Target, a DUF1579 domain-containing protein from Micromonosporaceae: MAQNDFDFFHGKWSVHNRRLTEDGWIEFPADCSVRGLVGGIGFVDEMTFPTLGSGGSTIGLYDSNRGLWAHYWVSTRDGVLQPPVFGTSAGEFYGDDEVDGKPVKVRYLWDVHSNDAFRWEQAFSSDGELTWETNWVMEFSRIV

Starting binder, a nanobody (VHH): EVQLVESGGGLVQAGGSLRLSCVASGITIGGHIMAWYRQPPGNERDWVATIIRSATSYADSVKGRFTVSRDNAKNTLYLQMNSLEPEDTATYYCWDYRYNIWGQGTLVTVSS

The predicted pose of the binder on its target:
């Protein structure tokens, strides 16, 4: 069932981050805990970035009337729930974002290696999705 | 004016195939979230299939039998329906998420 597509994500994870800044790529750790929502309709994660002093959560919800996942992000920096990105079990998610007040397209890629390891990537497009620049990579390893 | 127009419906024997088309005008559909729904006689409108860029998802009742696809050059969404069953009898509608618009529907009747 499609609403179970992210059941592999439940549990606890150690995360290695790479994120592109003006000064190049930086690397930092994260801890992530994921639990399922009542009724099997989705998940919520809680992620902390200890070396940055910040964190956030993603709420993933399956809409059976549209056959789509919606992933919603909120950062501890501002507490503002962001508009969702949409995707399917194929692991490609698409949505809208801004860089310096200018609109961009955003893409998430979920690249599942096993039940115990996967990669997540974020990319932006400023040319109407013709080209994508990856600017954030997370490597997840399950904590037993 | 923004419109979606479905076509390709008709009467078909069980086990047969049909291809539905949804032609968009007034918008360019490339990259949009689009979907097919169906409304059996006397029933609610049910979700059938969704496409976002090239990724697709399907209702369990049609998985393996139906394929949604899109031709951006023709600004057209397709639904290929194979191995049709009498319970597939419905009016089929296409839908665009961004504009929240529906076509007028095309009737598919599958006889036993």
């Amino acid at each position: 069932m499609a609403q179970n597509d992210f059941d592999f994500f439940h549990g606890k994870w150690s995360v290695h981050n790479r994120r592109l800044t003006e000064d190049g790529w930086i690397e930092f750790p994260a801890d992530c805990s994921v639990r399922g929502l009542v009724g099997g309709i989705g998940f919520v994660d809680e992620m902390t970035f200890p070396t940055l002093g910040s964190g956030g959560s993603t709420i993933g919800l399956y809409d059976s009337n549209r056959g789509l996942w919606a992933h919603y992000w909120v950062s501890t920096r501002d507490g503002v729930l962001q508009p969702p990105v949409f995707g399917t079990s194929a692991g490609e998610f698409y949505g809208d974002d801004e860089v310096d007040g200018k609109p961009v397209k955003v893409r998430y890629l979920w690249d599942v290696h096993s039940n115990d390891a996967f990669r997540w990537e974020q990319a932006f497009s400023s040319d109407g999705e013709l080209t994508w620049e990856t600017n954030w990579v997370m490597e997840f390893s399950r904590i037993v | 004016e923004v419109q979606l127009v479905e076509s390709g419906g008709g009467l078909v024997q069980a086990g047969g195939s049909l291809r539905l088309s949804c032609v968009a005008s007034g918008i360019t559909i490339g990259g949009h979230i689009m979907a097919w729904y169906r409304q059996p006689p006397g029933n609610e409108r049910d979700w059938v299939a969704t496409i976002i860029r090239s990724a697709t998802s399907y209702a369990d009742s049609v998985k393996g039998r139906f394929t949604v696809s899109r031709d951006n050059a023709k600004n057209t969404l397709y639904l290929q329906m194979n191995s049709l069953e009498p319970e597939d009898t419905a009016t089929y509608y296409c839908w665009d998420y961004r504009y929240n618009i529906w076509g007028q529907g095309t009737l598919v009747t599958v006889s036993s």

The site centers on the target's N65–R66 loop and the strand residues G67, L68, F86 and Y94, with T88, S89, A90 and E129 in nearby loops. The nanobody meets it with all three CDRs and with framework residues Y37 and W47, which hydrogen-bond to the backbone of target N65 and R66, respectively. Numbering is sequential along each chain and follows no antibody scheme. All structures and binding effects here are computed, not measured, and may be mistaken.

Each candidate is made from the reference, meaning the best design so far, and compared with it. Mutations are always in the binder and carry forward only when the reference changes.

The first candidate is T50->Q + Y97->D. T50 in CDR2 hydrogen-bonds to the backbone of target R66 and rests against L68, while Y97 in CDR3 lies against target F86. The calculation strongly disfavors the pair and finds no reliable binding mode. Glutamine may be too long for that hydrogen bond, and aspartate is probably a poor partner for a nonpolar ring.

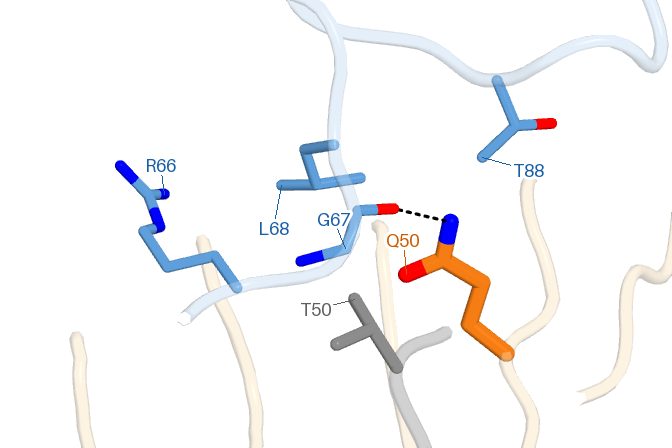
T50->Q beside target R66, G67, L68 and T88, with the old side chain gray, the new one orange and target residues blue. Throughout, dashed lines are the polar contacts of just the one model drawn; the discussion ignores those that don't recur across predictions.

I52->T + R98->W changes a CDR2 residue touching target F86 and Y94, and a CDR3 arginine near the like charge of target K105. Predicted binding is much weaker, and the complex is uncertain. A hydroxyl may fit poorly between the aromatic rings, though the bulky tryptophan could also be responsible.

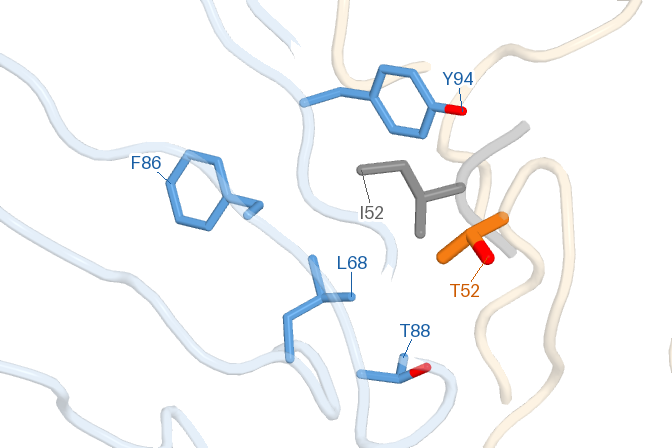
I52->T among target L68, F86, T88 and Y94.

In T50->D + S57->W, both original CDR2 residues hydrogen-bond to the target backbone, at R66 and G67 respectively. This candidate is heavily disfavored by the calculation. It has no dependable placement, plausibly because positions so close to the backbone leave little room for a large ring or for water around a charge.

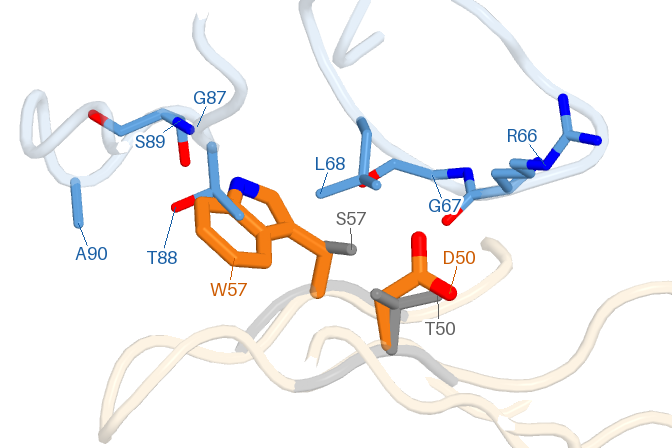
T50->D + S57->W laid onto the reference pose, near target R66–L68 and G87–A90.

A55->S + T56->I alters CDR2 residues that only graze the target, A55 at T88 and A90, and T56 at T88. Predicted binding is about unchanged, so the reference stays. S55 gains a hydrogen bond to target T88, while I56 has no steady contact. A bond at the rim may do little more than replace one to water.

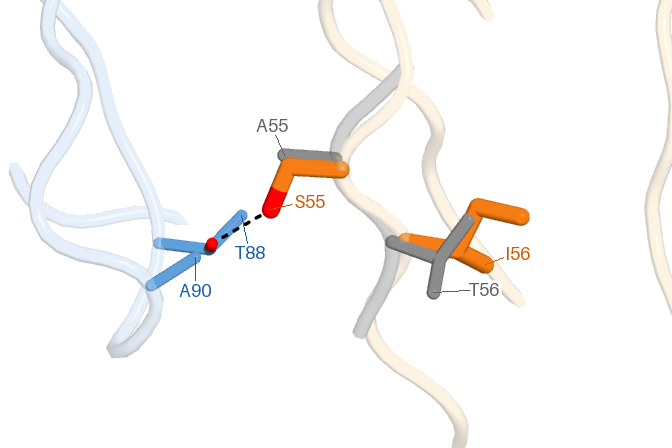
A55->S + T56->I next to target T88 and A90.

Next is I33->L + R53->Y. I33 in CDR1 sits against target L68 and F86, while R53 in CDR2 lies along target Y94 and forms a salt bridge with E129. The candidate is predicted to bind far more weakly, with no clear pose. Tyrosine cannot form the salt bridge, and leucine's different branching may spoil the hydrophobic fit.

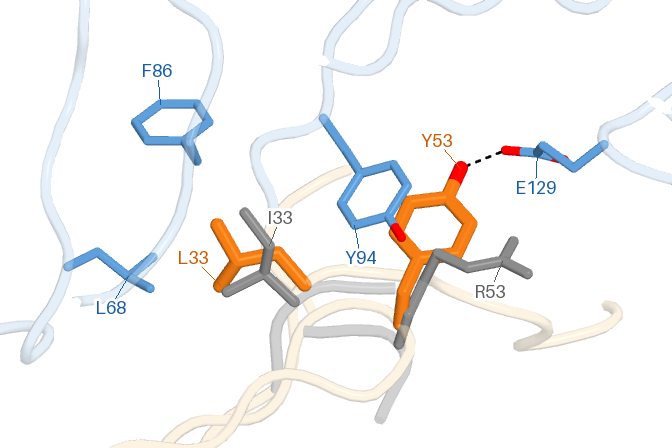
I33->L + R53->Y with target L68, F86, Y94 and E129.

I52->Y + Y97->L + Y99->R replaces two residues that touch target F86, along with Y99 in CDR3, which has no lasting contact. The calculation disfavors it by a wide margin and cannot place it reliably. Crowding by the larger residue at 52 is one possible cause, but the three effects cannot be separated.

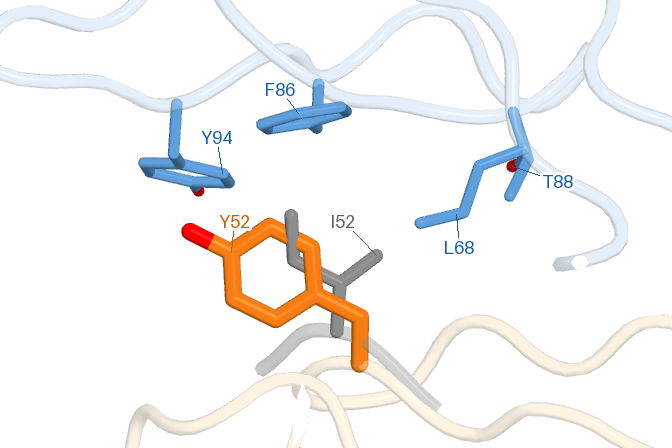
I52->Y near target L68, F86, T88 and Y94.

R53->K + A55->V + Y97->H involves the salt bridge to target E129, the light touch on T88 and A90, and the ring contact with F86. Binding is predicted to weaken. K53 still touches target Y94 but loses the salt bridge. V55 now meets target T88 and E92, H97 keeps target F86 and hydrogen-bonds to R66, and binder I52 picks up target L68. The lost charge pair may outweigh these additions.

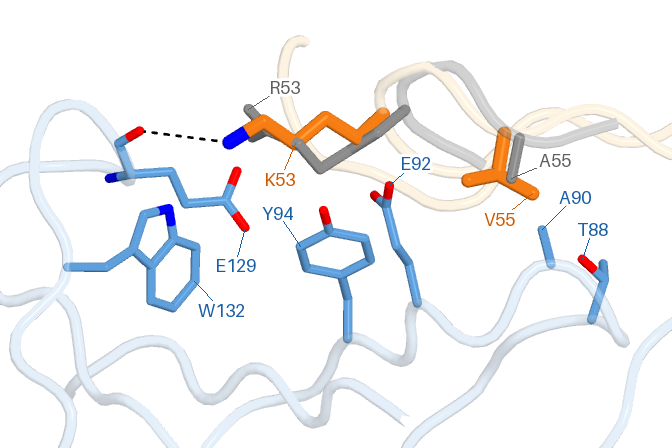
R53->K + A55->V with target T88, A90, E92, Y94 and E129.

With I33->V + R53->E + Y97->F, two of target F86's partners change, as does the arginine paired with target E129. The result is strongly disfavored in the calculation, and no convincing complex emerges. Glutamate would be expected to repel target E129, and valine may leave a gap at 33.

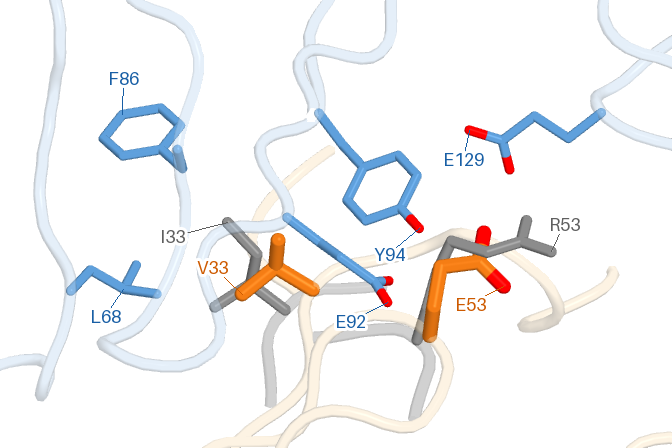
I33->V + R53->E near target L68, F86, E92, Y94 and E129.

I52->V + T56->I + Y97->F trims the residue touching target F86 and Y94, replaces the one grazing T88, and removes the hydroxyl from the ring against F86. This candidate is predicted to bind more tightly and becomes the reference. V52 contacts target T88 and Y94, F97 reaches target L68 as well as F86, and I56 makes no steady contact. Better nonpolar fit at 52 or 97 is the likely reason, although neither mutation is isolated.

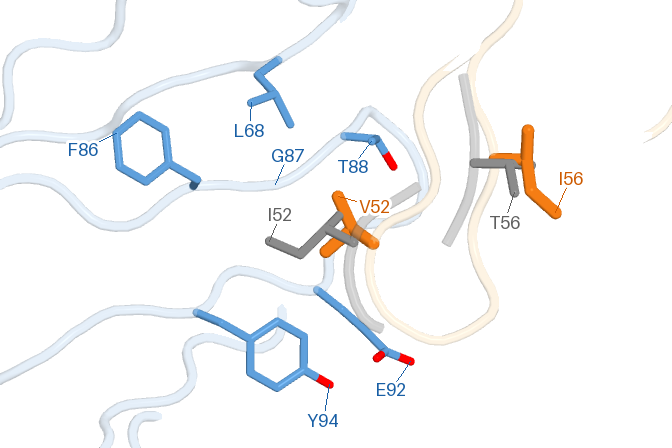
I52->V + T56->I with target L68, F86, G87, T88, E92 and Y94.

T50->F + R53->K + W95->Q changes the hydrogen bond to the target's R66 backbone, the salt bridge to E129, and a CDR3 tryptophan resting on R66. Modelled binding is far weaker, and the pose is unresolved. Phenylalanine cannot supply threonine's hydrogen bond and may be too large, while lysine has already failed once to hold the salt bridge.

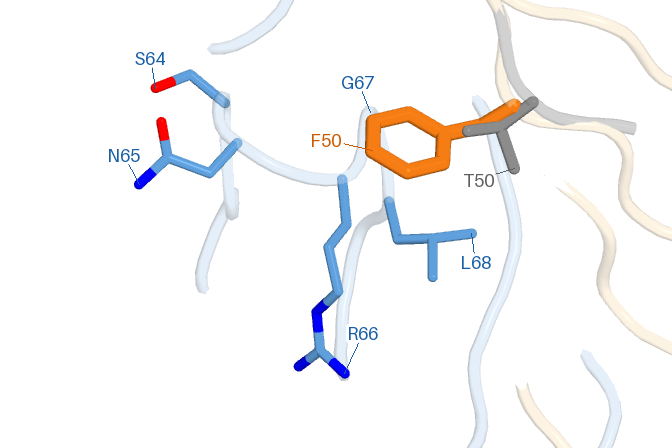
T50->F laid onto the reference pose, beside target S64–L68.

In R53->E + A55->P + F97->V, the outgoing arginine pairs with target E129, the alanine brushes T88 and A90, and the phenylalanine covers L68 and F86. The calculation strongly disfavors this set and yields no trustworthy structure. Charge repulsion, a constrained CDR2 backbone and reduced hydrophobic coverage could each contribute.

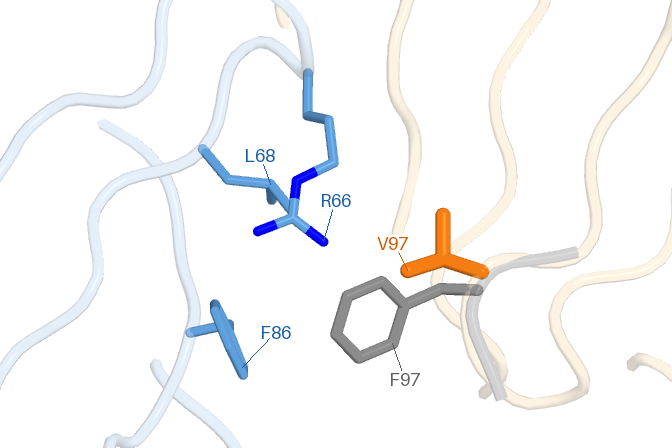
F97->V laid onto the reference pose, with target R66, L68 and F86.

A55->G + R98->D removes a methyl group near target T88 and A90 and reverses the positive charge near target K105. The pair is favored by the calculation and joins the reference. G55 still only brushes the same residues, and D98 has no steady contact. Relief of repulsion from target K105 is a plausible explanation, though glycine's backbone freedom may also help.

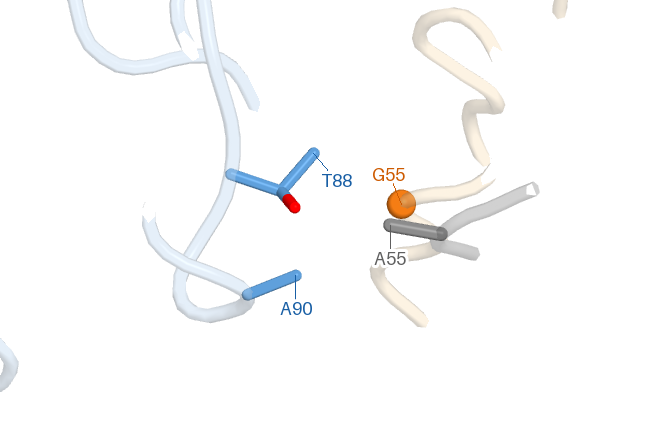
A55->G beside target T88 and A90.

I33->Y + I56->Q + F97->W enlarges both residues lying on target L68 and F86, of which F97 now also touches target R66. I56 skims target T88 in this reference. Predicted binding falls sharply, leaving no well-defined complex. Two larger aromatic side chains may overfill the space over the same patch.

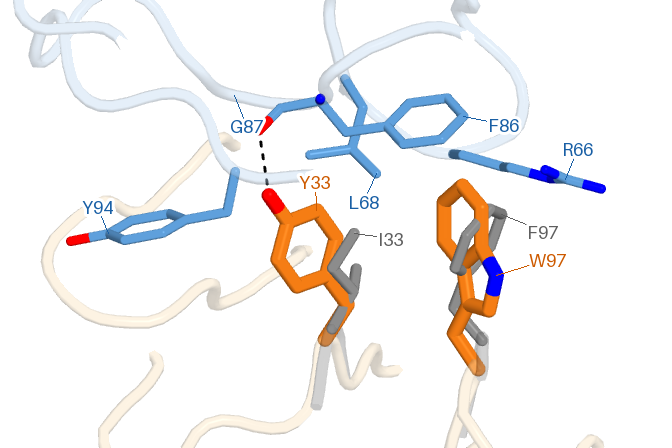
I33->Y + F97->W around target R66, L68, F86, G87 and Y94.

R53->E + S54->D + G55->S spans three adjacent CDR2 positions. R53 contacts target Y94 and E129, S54 lightly touches target E92, and G55 grazes target T88 and A90. The candidate is predicted to bind more weakly. E53 stays on target Y94 but puts a negative charge near E129, and D54 has no steady partner. The hydrogen bond from S55 to target T88 apparently cannot offset turning an attraction into a repulsion.

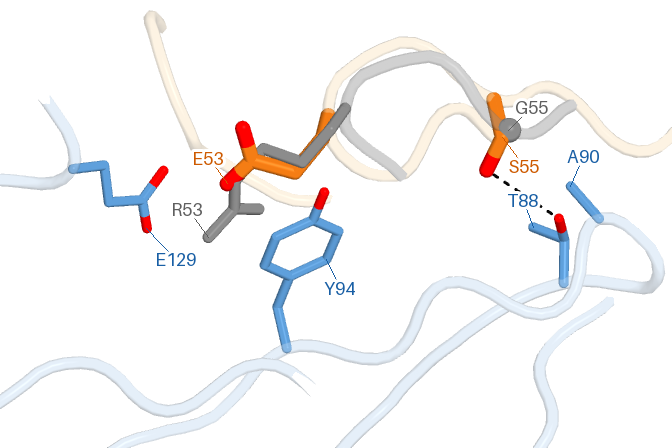
R53->E + G55->S with target T88, A90, Y94 and E129.

For S54->K + S57->N + W95->I, the existing contacts are S54's faint one with target E92, S57's with the target's G67 backbone and T88, and W95's with target R66. Tighter binding is predicted, and all three mutations enter the reference. N57 keeps serine's contacts and adds hydrogen bonds to the backbone and side chain of target S89. K54 and I95 make no steady contact, and binder F97 loses target F86. Asparagine's longer reach and polar amide probably explain the gain, but it is not tested alone.

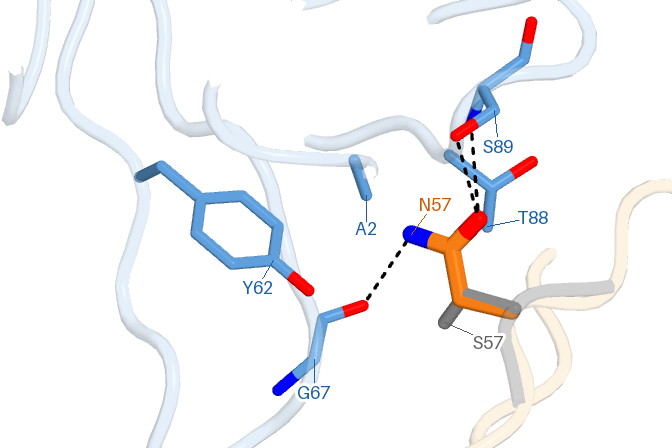
S57->N among target A2, Y62, G67, T88 and S89.

T50->S + R53->M shrinks the residue engaging target R66 and L68 and neutralizes the one engaging target Y94 and E129. The calculation disfavors the change. S50 retains threonine's contacts and M53 still lies on target Y94, which leaves the missing salt bridge as the likeliest cause.

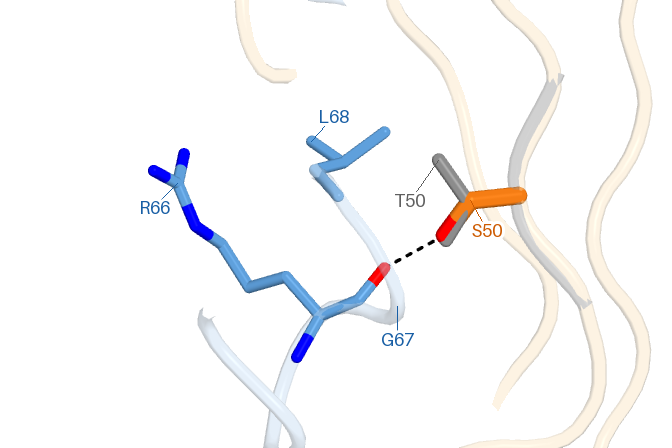
T50->S next to target R66, G67 and L68.

R53->Y + G55->H puts rings in place of target E129's salt-bridge partner and the glycine skimming T88 and A90. Much weaker binding is predicted. Y53 keeps only the contact with target Y94, while H55 settles against target T88, A90 and E92 and hydrogen-bonds to E92. Added rim contacts again seem unable to replace the salt bridge, although the contacts do not explain why this loss is so large.

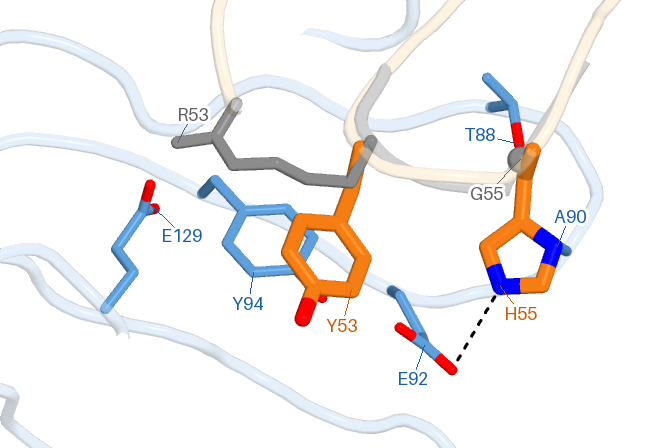
R53->Y + G55->H with target T88, A90, E92, Y94 and E129.

I33->M + N57->F replaces the branched residue on target L68 and F86 and the amide bonded to target G67 and S89. This candidate is strongly disfavored by the calculation, with no reliable pose. Phenylalanine cannot make the amide's hydrogen bonds and may crowd the site, and flexible methionine may fit less snugly than isoleucine.

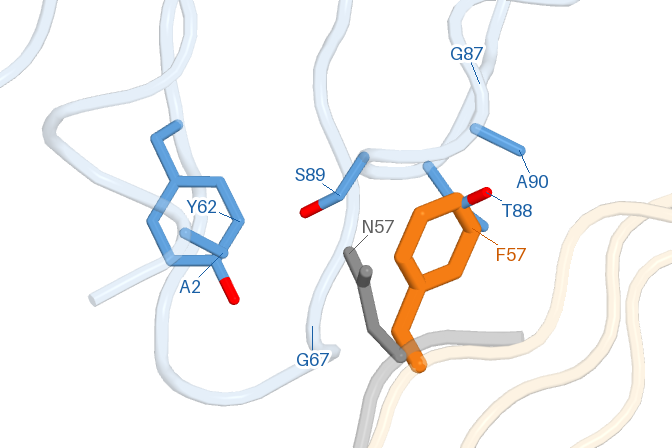
N57->F laid onto the reference pose, near target A2, Y62, G67 and G87–A90.

The best design overall carries I52->V + S54->K + A55->G + T56->I + S57->N + W95->I + Y97->F + R98->D. It is predicted to bind far more tightly than the starting nanobody, and its interface is modelled with confidence.

Final sequence: EVQLVESGGGLVQAGGSLRLSCVASGITIGGHIMAWYRQPPGNERDWVATIVRKGINYADSVKGRFTVSRDNAKNTLYLQMNSLEPEDTATYYCIDFDYNIWGQGTLVTVSS

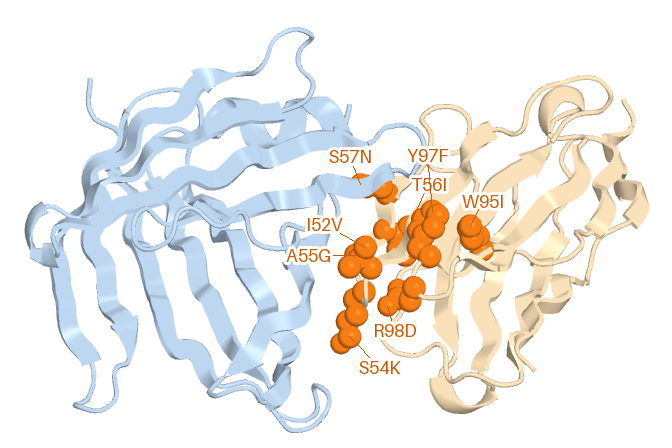
The final complex, with the target pale blue, the binder pale orange and side chains that differ from the start as orange spheres.

The predictions favor a binder that hydrogen-bonds to the target's N65–G67 backbone through Y37, W47, T50 and N57, with N57 also reaching target S89. Compact polar side chains appear to suit 50 and 57, while alternatives at 37 and 47 are untested. Beside these, I33 covers target L68 and F86, V52 meets target G87, T88 and Y94, and F97 lies on target R66 and L68. This suggests branched aliphatic residues at 33 and 52 and a nonpolar ring at 97. Arginine is preferred at 53, where it pairs with target E129, and every candidate replacing it is disfavored, though always alongside other mutations.

The calculations argue against bulky residues at binder positions 33, 50, 52 and 57, against a negative charge at 53 and, more tentatively, against a positive charge at 98. Positions 54 to 56 seem more tolerant, but extra contacts from 55 never coincide with better predicted binding and do not appear worth the loss of the salt bridge.